# Minibinder variants against a MazG domain protein

The target was the NTP pyrophosphohydrolase MazG putative catalytic core domain-containing protein from Lactobacillales, and the sequence used may represent one domain of it. The binding site was a mostly helical surface that mixed aromatic and aliphatic side chains with polar and charged ones.

Target sequence: MKELQKRILQNKIDHGFNTSDIKFELLCLYGETNELFKAWLKDDEENIKEELADVAIFLLGISEMLEVDLEAEILKKMEINEKRVYKNDGEKQ

Starting minibinder, 89 residues: MTPPARELKALFKRVFKQGRRALASGRLKDAENAFESHQEAHKAAISVYRWLADNGLRESADMRLLLSLAAENYRINGRIVAAIVKAKQ

Predicted structure:
Amino acid sequence: MKELQKRILQNKIDHGFNTSDIKFELLCLYGETNELFKAWLKDDEENIKEELADVAIFLLGISEMLEVDLEAEILKKMEINEKRVYKNDGEKQ
Amino acid sequence: MTPPARELKALFKRVFKQGRRALASGRLKDAENAFESHQEAHKAAISVYRWLADNGLRESADMRLLLSLAAENYRINGRIVAAIVKAKQ
Repeated sequence: MKELQKRILQNKIDHGFNTSDIKFELLCLYGETNELFKAWLKDDEENIKEELADVAIFLLGISEMLEVDLEAEILKKMEINEKRVYKNDGEKQ
Repeated sequence: MTPPARELKALFKRVFKQGRRALASGRLKDAENAFESHQEAHKAAISVYRWLADNGLRESADMRLLLSLAAENYRINGRIVAAIVKAKQ
């Protein structure tokens, strides 16, 4: 995942795209999530795959611009969530 | 106001009216049509954002207007999406 983050940012640099305006990238990310929802509503299997990739590319690009190792953060959060679910299921009922 | 910002404002005015009417009607088809319109308006906002930035207007009144329109579009679109999801349960 870290290598993809670097490739995505390098591609933006190579094409003269924005590499520092986070507000713009967040607007784009939000736009792609709506494209994914649209693809899902239409049952457009190929477009769903494309829009999933587009969402991920923006998310990874933003992560690299903010100097975040996204995979490391995902793993950290999953460890927390897995403990919460087990305790809730075993303790509350 | 720059011509792109003026056109964007006019577009959002029409799109917001459509979205609010769709929510009031409760009809799924109206909500689906409004979703498409809000999505296209958001794409237009991204395009105008880029134009403003490229023309040295990143810190302009037109940019602030754009951001406020995008924020309002976000709020209305969220209600439309929720309505579509609820109608399909």

The site ran from target Asp21, in a loop, along a helical stretch from Lys23 to Leu41. The binder faced it with helices 2 and 3 and a loop. All structures and binding outcomes here were computed, and none was measured.

## 1. p.Val85Ile

The p.Val85Ile variant was expected to bind about as tightly as the starting design. On binder helix 3, valine and isoleucine both rested against target Phe37, and the extra carbon found no new partner. Val85 was kept.

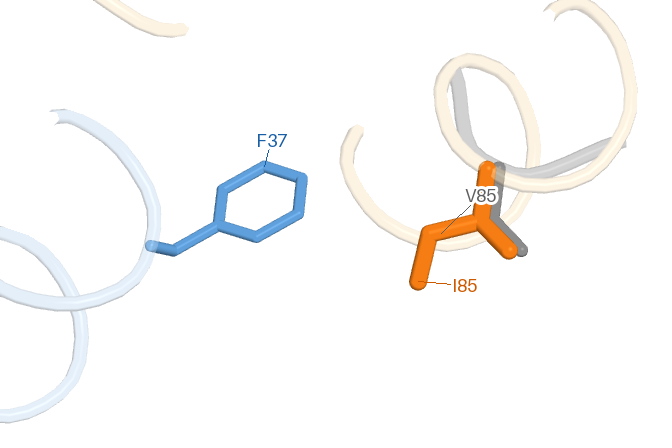
The p.Val85Ile edit beside target Phe37, with the old side chain in gray, the new one in orange and the target residue in blue. Only one of the repeated predictions is pictured each time, with dashes for its possible hydrogen bonds; the text follows the consensus of the predictions, so the two can differ.

## 2. p.Lys43Ser

For p.Lys43Ser against the best design so far, the prediction came back about equal. Lys43, on binder helix 2, had formed a salt bridge with target Glu35, whereas the short serine made no lasting contact. That charge pair apparently contributed little, as is common for salt bridges open to water. The edit was not retained.

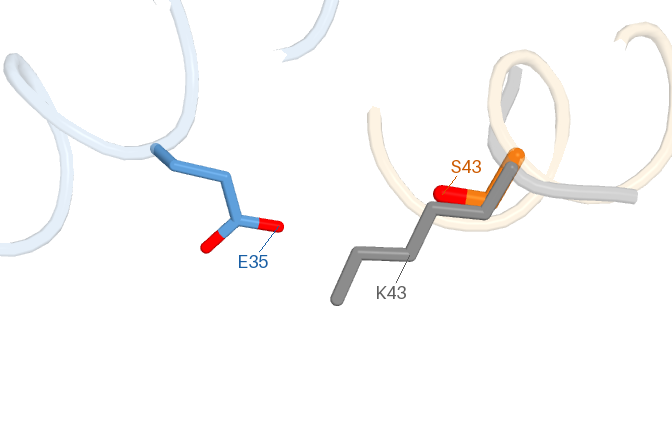
The p.Lys43Ser edit with target Glu35.

## 3. p.Gln39Val

With p.Gln39Val in the binder, predicted affinity held steady. On helix 2, glutamine had touched target Asn34 and Lys38 and hydrogen-bonded to Glu35, while valine kept only the Asn34 contact. Among other shifts, target Lys38 traded its salt bridge with binder Glu36 for one with binder Glu40, which also came near the like-charged target Glu35. Gains and losses may have roughly cancelled, and Gln39 stayed.

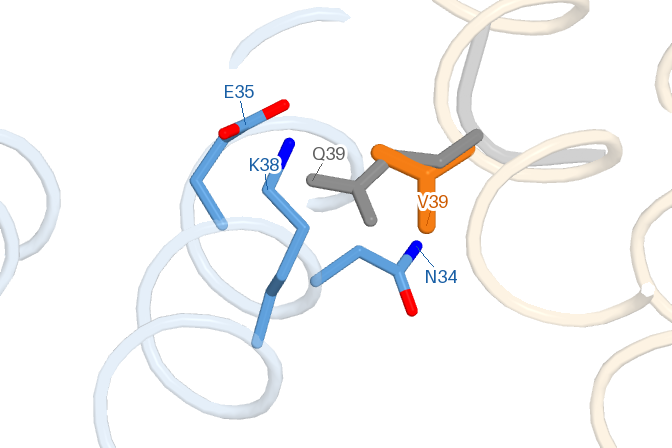
The p.Gln39Val edit with target Asn34, Glu35 and Lys38.

## 4. p.Tyr49Ile

The binder was altered by p.Tyr49Ile, and its modelled grip loosened. Tyr49, on helix 2, had hydrogen-bonded to target Asp21 and lain against Phe24 and Leu27. Isoleucine has neither the broad ring nor the hydroxyl, a plausible reason for the loss. The variant could not be placed reliably on the target, however, so its contacts remained unknown. It was set aside.

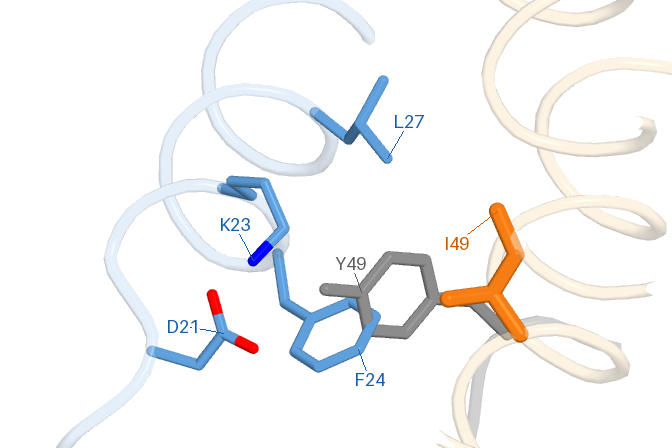
The p.Tyr49Ile edit with target Asp21, Lys23, Phe24 and Leu27.

## 5. p.Tyr74Arg

The p.Tyr74Arg variant was expected to bind more tightly than the best design so far. At this position on binder helix 3, both side chains leaned on target Tyr30, so the contacts alone did not explain the gain. One possibility was a cation–π attraction between arginine's positive guanidinium group and the target's aromatic ring. Arg74 was carried forward.

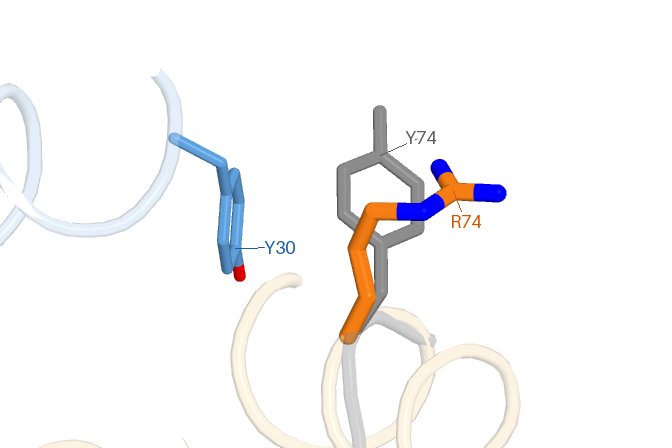
The p.Tyr74Arg edit with target Tyr30.

## 6. p.Ile46Val

Comparing p.Ile46Val with the best design so far gave a computed result of about the same. Ile46, on binder helix 2, had spanned target Phe24, Leu27 and Cys28, while valine reached only Phe24. A smaller branched, nonpolar side chain seemed sufficient for this hydrophobic patch, but it offered no advantage and Ile46 remained.

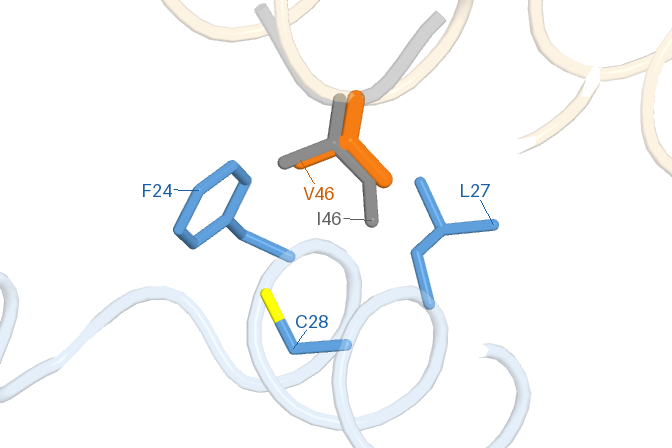
The p.Ile46Val edit with target Phe24, Leu27 and Cys28.

## 7. p.Arg74Asp

When the binder carried p.Arg74Asp, its predicted affinity fell. Aspartate on helix 3 still touched target Tyr30 and added a backbone hydrogen bond to it, but binder Asn77 lost its own bond to that tyrosine. Binder Lys43 also came close to the like-charged target Lys38. A short anion probably suited the electron-rich ring less than a long cation did. Arg74 was kept.

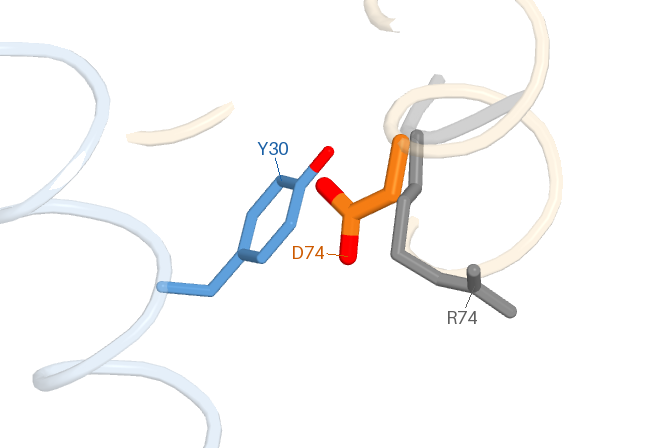
The p.Arg74Asp edit with target Tyr30.

## 8. p.Phe35Asp

The p.Phe35Asp edit loosened the modelled grip severely. Phe35, on binder helix 2, had covered target Asn34, Phe37 and Lys38, of which aspartate reached only Phe37. Binder Asn77 also lost its hydrogen bonds to target Tyr30 and Asn34. The likely costs were the missing ring surface and a water-loving carboxylate pressed against a nonpolar neighbour. The edit was dropped.

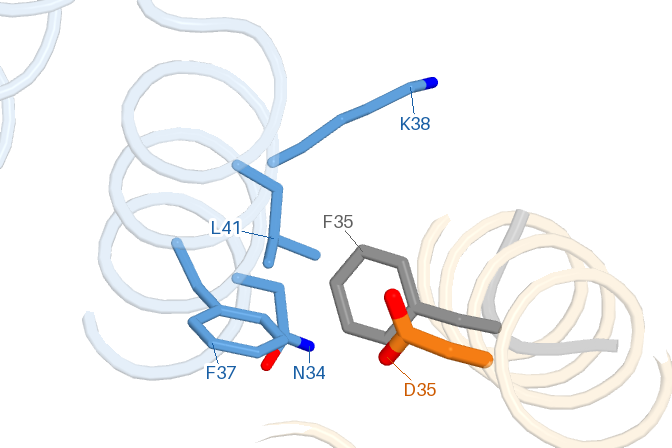
The p.Phe35Asp edit with target Asn34, Phe37, Lys38 and Leu41.

## 9. p.Arg58Tyr

The p.Arg58Tyr variant was expected to bind about as tightly as the best design so far. In the binder loop, Arg58 had formed a salt bridge with target Asp21. Tyrosine instead lay against Asp21 and hydrogen-bonded to both it and target Lys23. One polar arrangement seemed to substitute for the other, and Arg58 stayed.

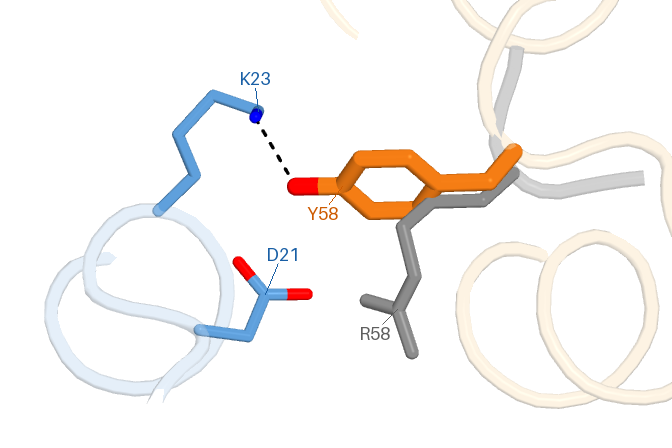
The p.Arg58Tyr edit with target Asp21 and Lys23.

## 10. p.Val81Lys

For p.Val81Lys against the best design so far, the prediction came back better. Valine on binder helix 3 had contacted only target Phe37. Lysine preserved that contact and added a hydrogen bond to target Asn34, although binder Asn77 lost its bonds to target Tyr30 and Asn34. Lysine probably served two roles, laying its hydrocarbon stem along the ring while its amine reached a polar partner. Lys81 was carried forward with Arg74.

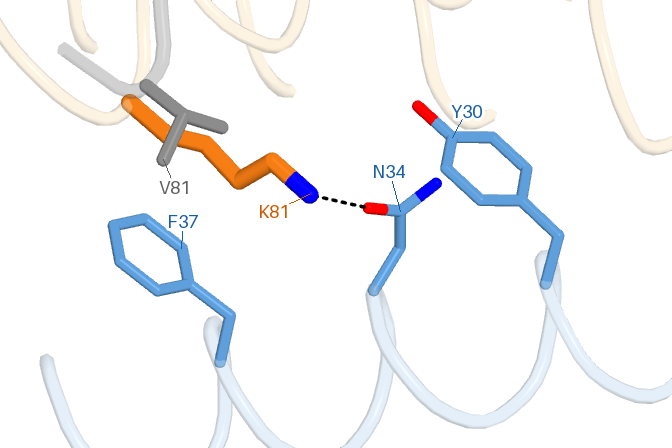
The p.Val81Lys edit with target Tyr30, Asn34 and Phe37.

## 11. p.Ile46Glu and p.Arg74Gly

With p.Ile46Glu and p.Arg74Gly together, predicted affinity fell. On binder helix 2, glutamate kept the contact with target Cys28 but lost Phe24 and Leu27. On helix 3, glycine only grazed target Tyr30, where arginine had rested. Either a charge beside the hydrophobic patch or the removal of a side chain could have hurt, and glycine also tends to destabilize helices. The effects could not be separated, and neither edit was kept.

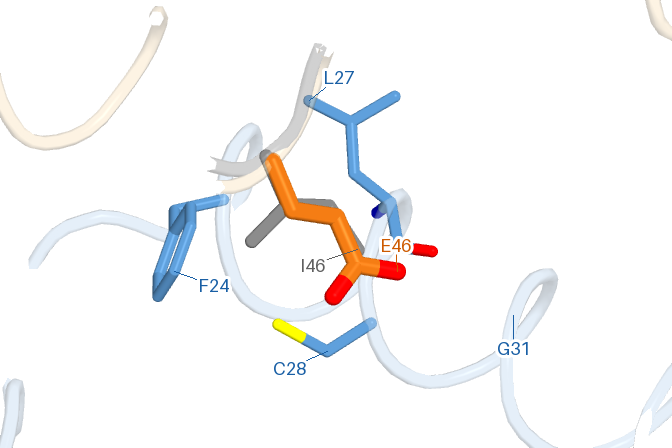
The p.Ile46Glu edit with target Phe24, Leu27, Cys28 and Gly31.

## 12. p.Ala31Phe and p.His42Gln

The binder was altered by p.Ala31Phe and p.His42Gln, both on helix 2, and its modelled grip weakened. Binder position 31 had no stable target contact before or after. Gln42 preserved histidine's hydrogen bond to the target Leu27 backbone and its contact with Tyr30, but no longer nestled against Leu27. The flat imidazole may have fitted better, though an indirect effect of the bulky Phe31 could not be excluded. Both edits were dropped.

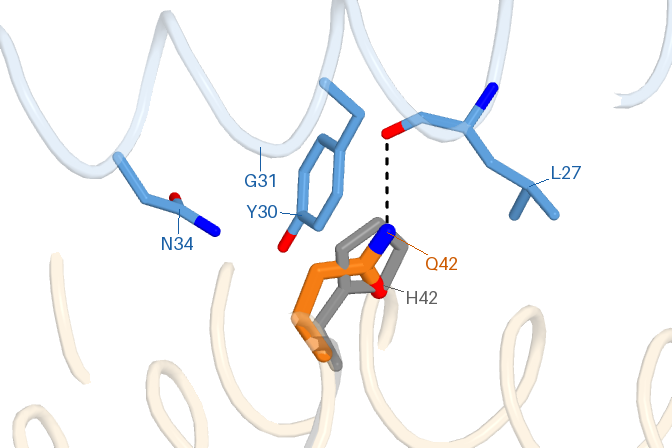
The p.His42Gln edit with target Leu27, Tyr30, Gly31 and Asn34.

## 13. p.Gln39Arg and p.Arg50Lys

The variant with p.Gln39Arg and p.Arg50Lys was expected to bind more tightly than the best design so far. Both edits sat on binder helix 2. Arg39 replaced glutamine's hydrogen bond to target Glu35 with a salt bridge and lay across Asn34, Glu35 and Lys38, despite sharing that lysine's charge. Binder position 50 only brushed target Phe24 in either form.

Elsewhere, binder Phe35 reached target Leu41 and binder Asn77 regained its hydrogen bonds, while binder Lys43 lost its salt bridge and Ile84 left target Leu41. The contacts suggested Arg39 as the likelier contributor, but neither edit was tested alone. Both were carried forward.

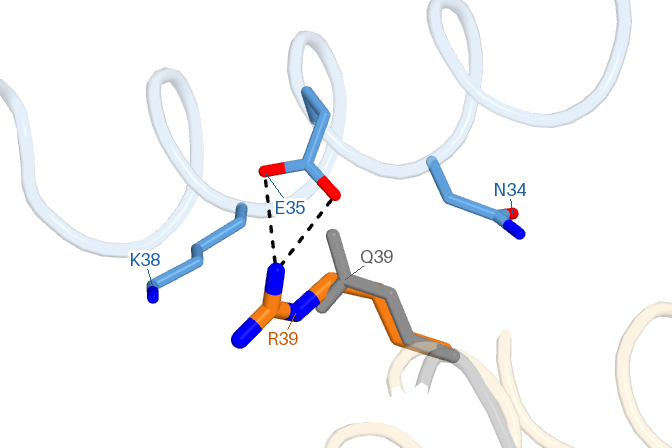
The p.Gln39Arg edit with target Asn34, Glu35 and Lys38.

## 14. p.Lys50Leu

Set against the best design so far, p.Lys50Leu was computed to be roughly equivalent. Leucine on binder helix 2 settled against target Phe24, which lysine had hardly reached. The added nonpolar contact brought no evident benefit, suggesting that this position was peripheral. Lys50 remained.

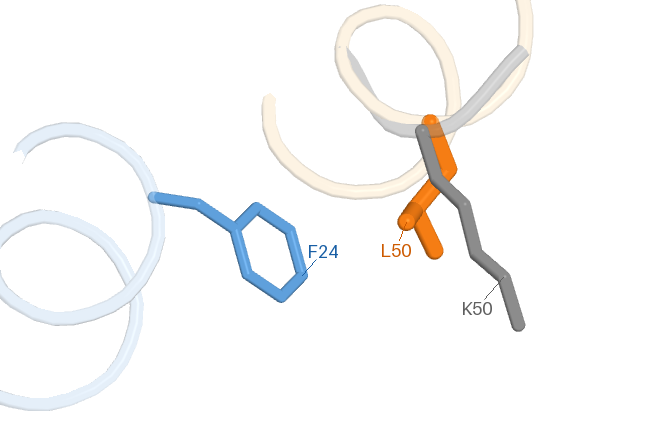
The p.Lys50Leu edit with target Phe24.

## 15. p.Lys81Leu

When the binder carried p.Lys81Leu, its predicted affinity dropped. Leucine on helix 3 still met target Phe37 but could not hydrogen-bond to Asn34. Farther along the helix, binder Ile84 lost target Phe37 and binder Val85 lost target Trp40. Together with the earlier valine, this suggested that hydrophobic contact alone did not match what lysine supplied. Lys81 was kept.

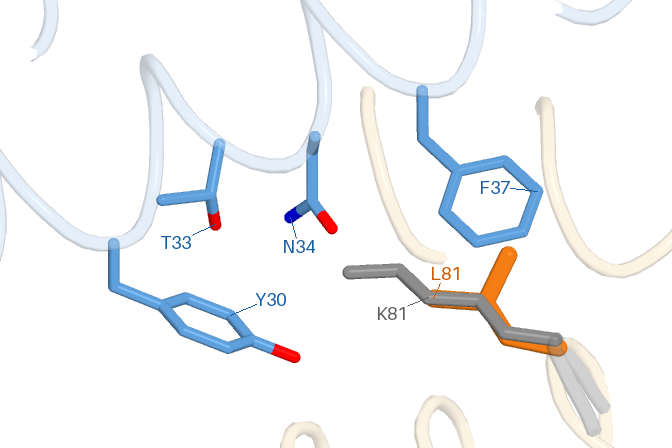
The p.Lys81Leu edit with target Tyr30, Thr33, Asn34 and Phe37.

## 16. p.Leu67Tyr and p.Lys81Glu

The binder received p.Leu67Tyr and p.Lys81Glu on helix 3, and its modelled grip loosened greatly. Leu67 had only skimmed target Lys23 and Leu27, whereas tyrosine lay against Lys23 and hydrogen-bonded to its backbone. Glu81 stayed on target Phe37 but lost the bond to Asn34, and binder Tyr49 no longer packed against target Asp21. A carboxylate beside the Phe37 ring was a plausible liability, though the tyrosine's share of the loss was unknown. Neither edit was retained.

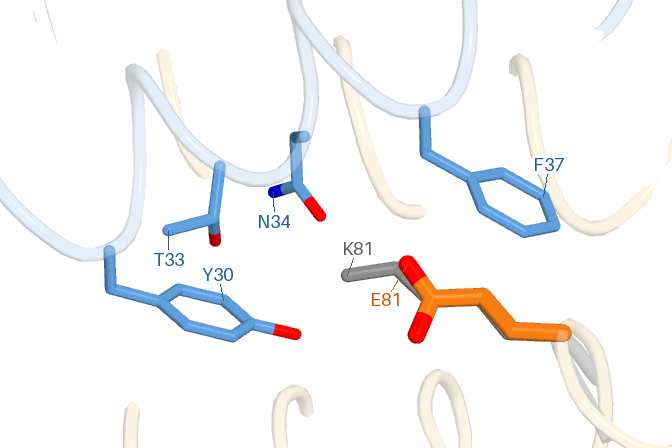
The p.Lys81Glu edit with target Tyr30, Thr33, Asn34 and Phe37.

## 17. p.Phe35Asn

The p.Phe35Asn variant was expected to bind more weakly than the best design so far. From binder helix 2, phenylalanine had spanned target Asn34, Phe37, Lys38 and Leu41, while asparagine touched only Phe37. Binder Asn77 again lost its hydrogen bonds. Because a neutral replacement also fared poorly, charge alone probably did not explain the earlier aspartate result, and the large ring itself seemed to matter. Phe35 stayed.

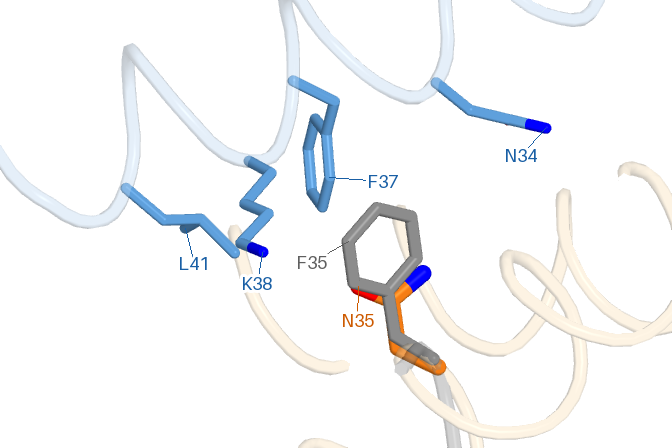
The p.Phe35Asn edit with target Asn34, Phe37, Lys38 and Leu41.

## 18. p.Arg39Phe and p.Ile46Val

For p.Arg39Phe with p.Ile46Val, the prediction came back far worse than for the best design so far. On binder helix 2, Phe39 touched target Gly31, Asn34 and Glu35 but gave up the salt bridge, and Val46 again kept only target Phe24. Binder Asn77 lost its bond to target Asn34.

The valine edit had been tolerated alone in an earlier background, which pointed toward Phe39 without excluding a combined effect. Since a small nonpolar residue at position 39 had matched glutamine, the trouble may have been the lost charge pair together with a bulky ring against target Glu35. Both edits were dropped.

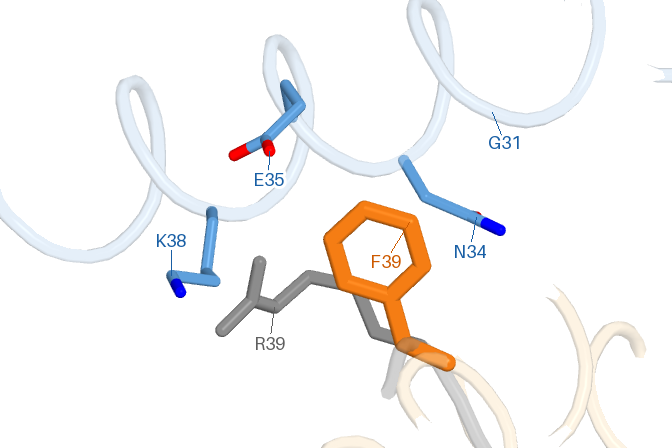
The p.Arg39Phe edit with target Gly31, Asn34, Glu35 and Lys38.

## 19. p.Val85Ile

With p.Val85Ile placed in the updated binder, predicted affinity held steady. Both side chains reached from helix 3 to target Phe37 and Trp40. As in the first design, the extra carbon seemed to add nothing useful, and Val85 was kept.

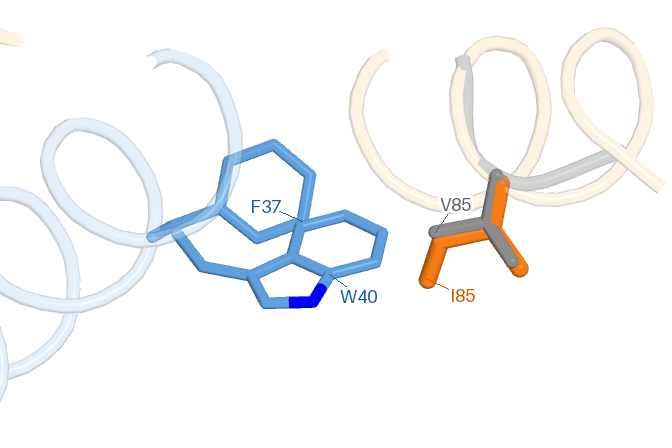
The p.Val85Ile edit with target Phe37 and Trp40.

## The best design overall

Design 13 ranked best, carrying p.Gln39Arg, p.Arg50Lys, p.Tyr74Arg and p.Val81Lys. Its predicted binding was far better than that of the starting design, and its interface was modelled with confidence.

Final sequence: MTPPARELKALFKRVFKQGRRALASGRLKDAENAFESHREAHKAAISVYKWLADNGLRESADMRLLLSLAAENRRINGRIKAAIVKAKQ

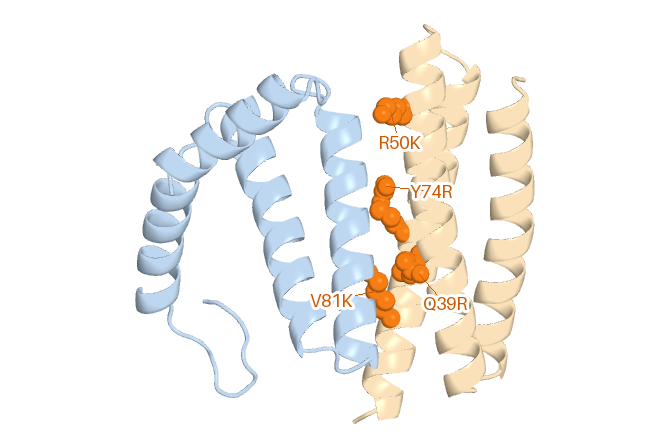
The whole final complex, with the target in pale blue, the binder in pale orange and the side chains that differ from the start as orange spheres.

## What this target wanted from a binder

On binder helix 2, the predictions favored a large ring at position 35 against target Phe37 and its neighbours, and tyrosine at 49 to link target Asp21 with the Phe24 and Leu27 patch. A branched nonpolar residue at binder position 46 suited that same patch. They also favored arginine at 39, facing target Glu35, and histidine at 42, facing target Leu27 and Tyr30, although both preferences rested on paired edits.

On binder helix 3, they favored long, positively charged side chains beside the target's aromatic rings: arginine at 74 against Tyr30, and lysine at 81 against Phe37 with a hydrogen bond to Asn34. Binder positions 43, 50, 58 and 85 tolerated the replacements tried.

The predictions argued against small polar residues at binder position 35, isoleucine at 49, aspartate at 74 and leucine at 81. With less certainty, paired edits also counted against phenylalanine at 39, glycine at 74 and glutamate at 46 or 81. Every design that introduced an acidic side chain opposite the target's aromatic residues was predicted to bind more weakly.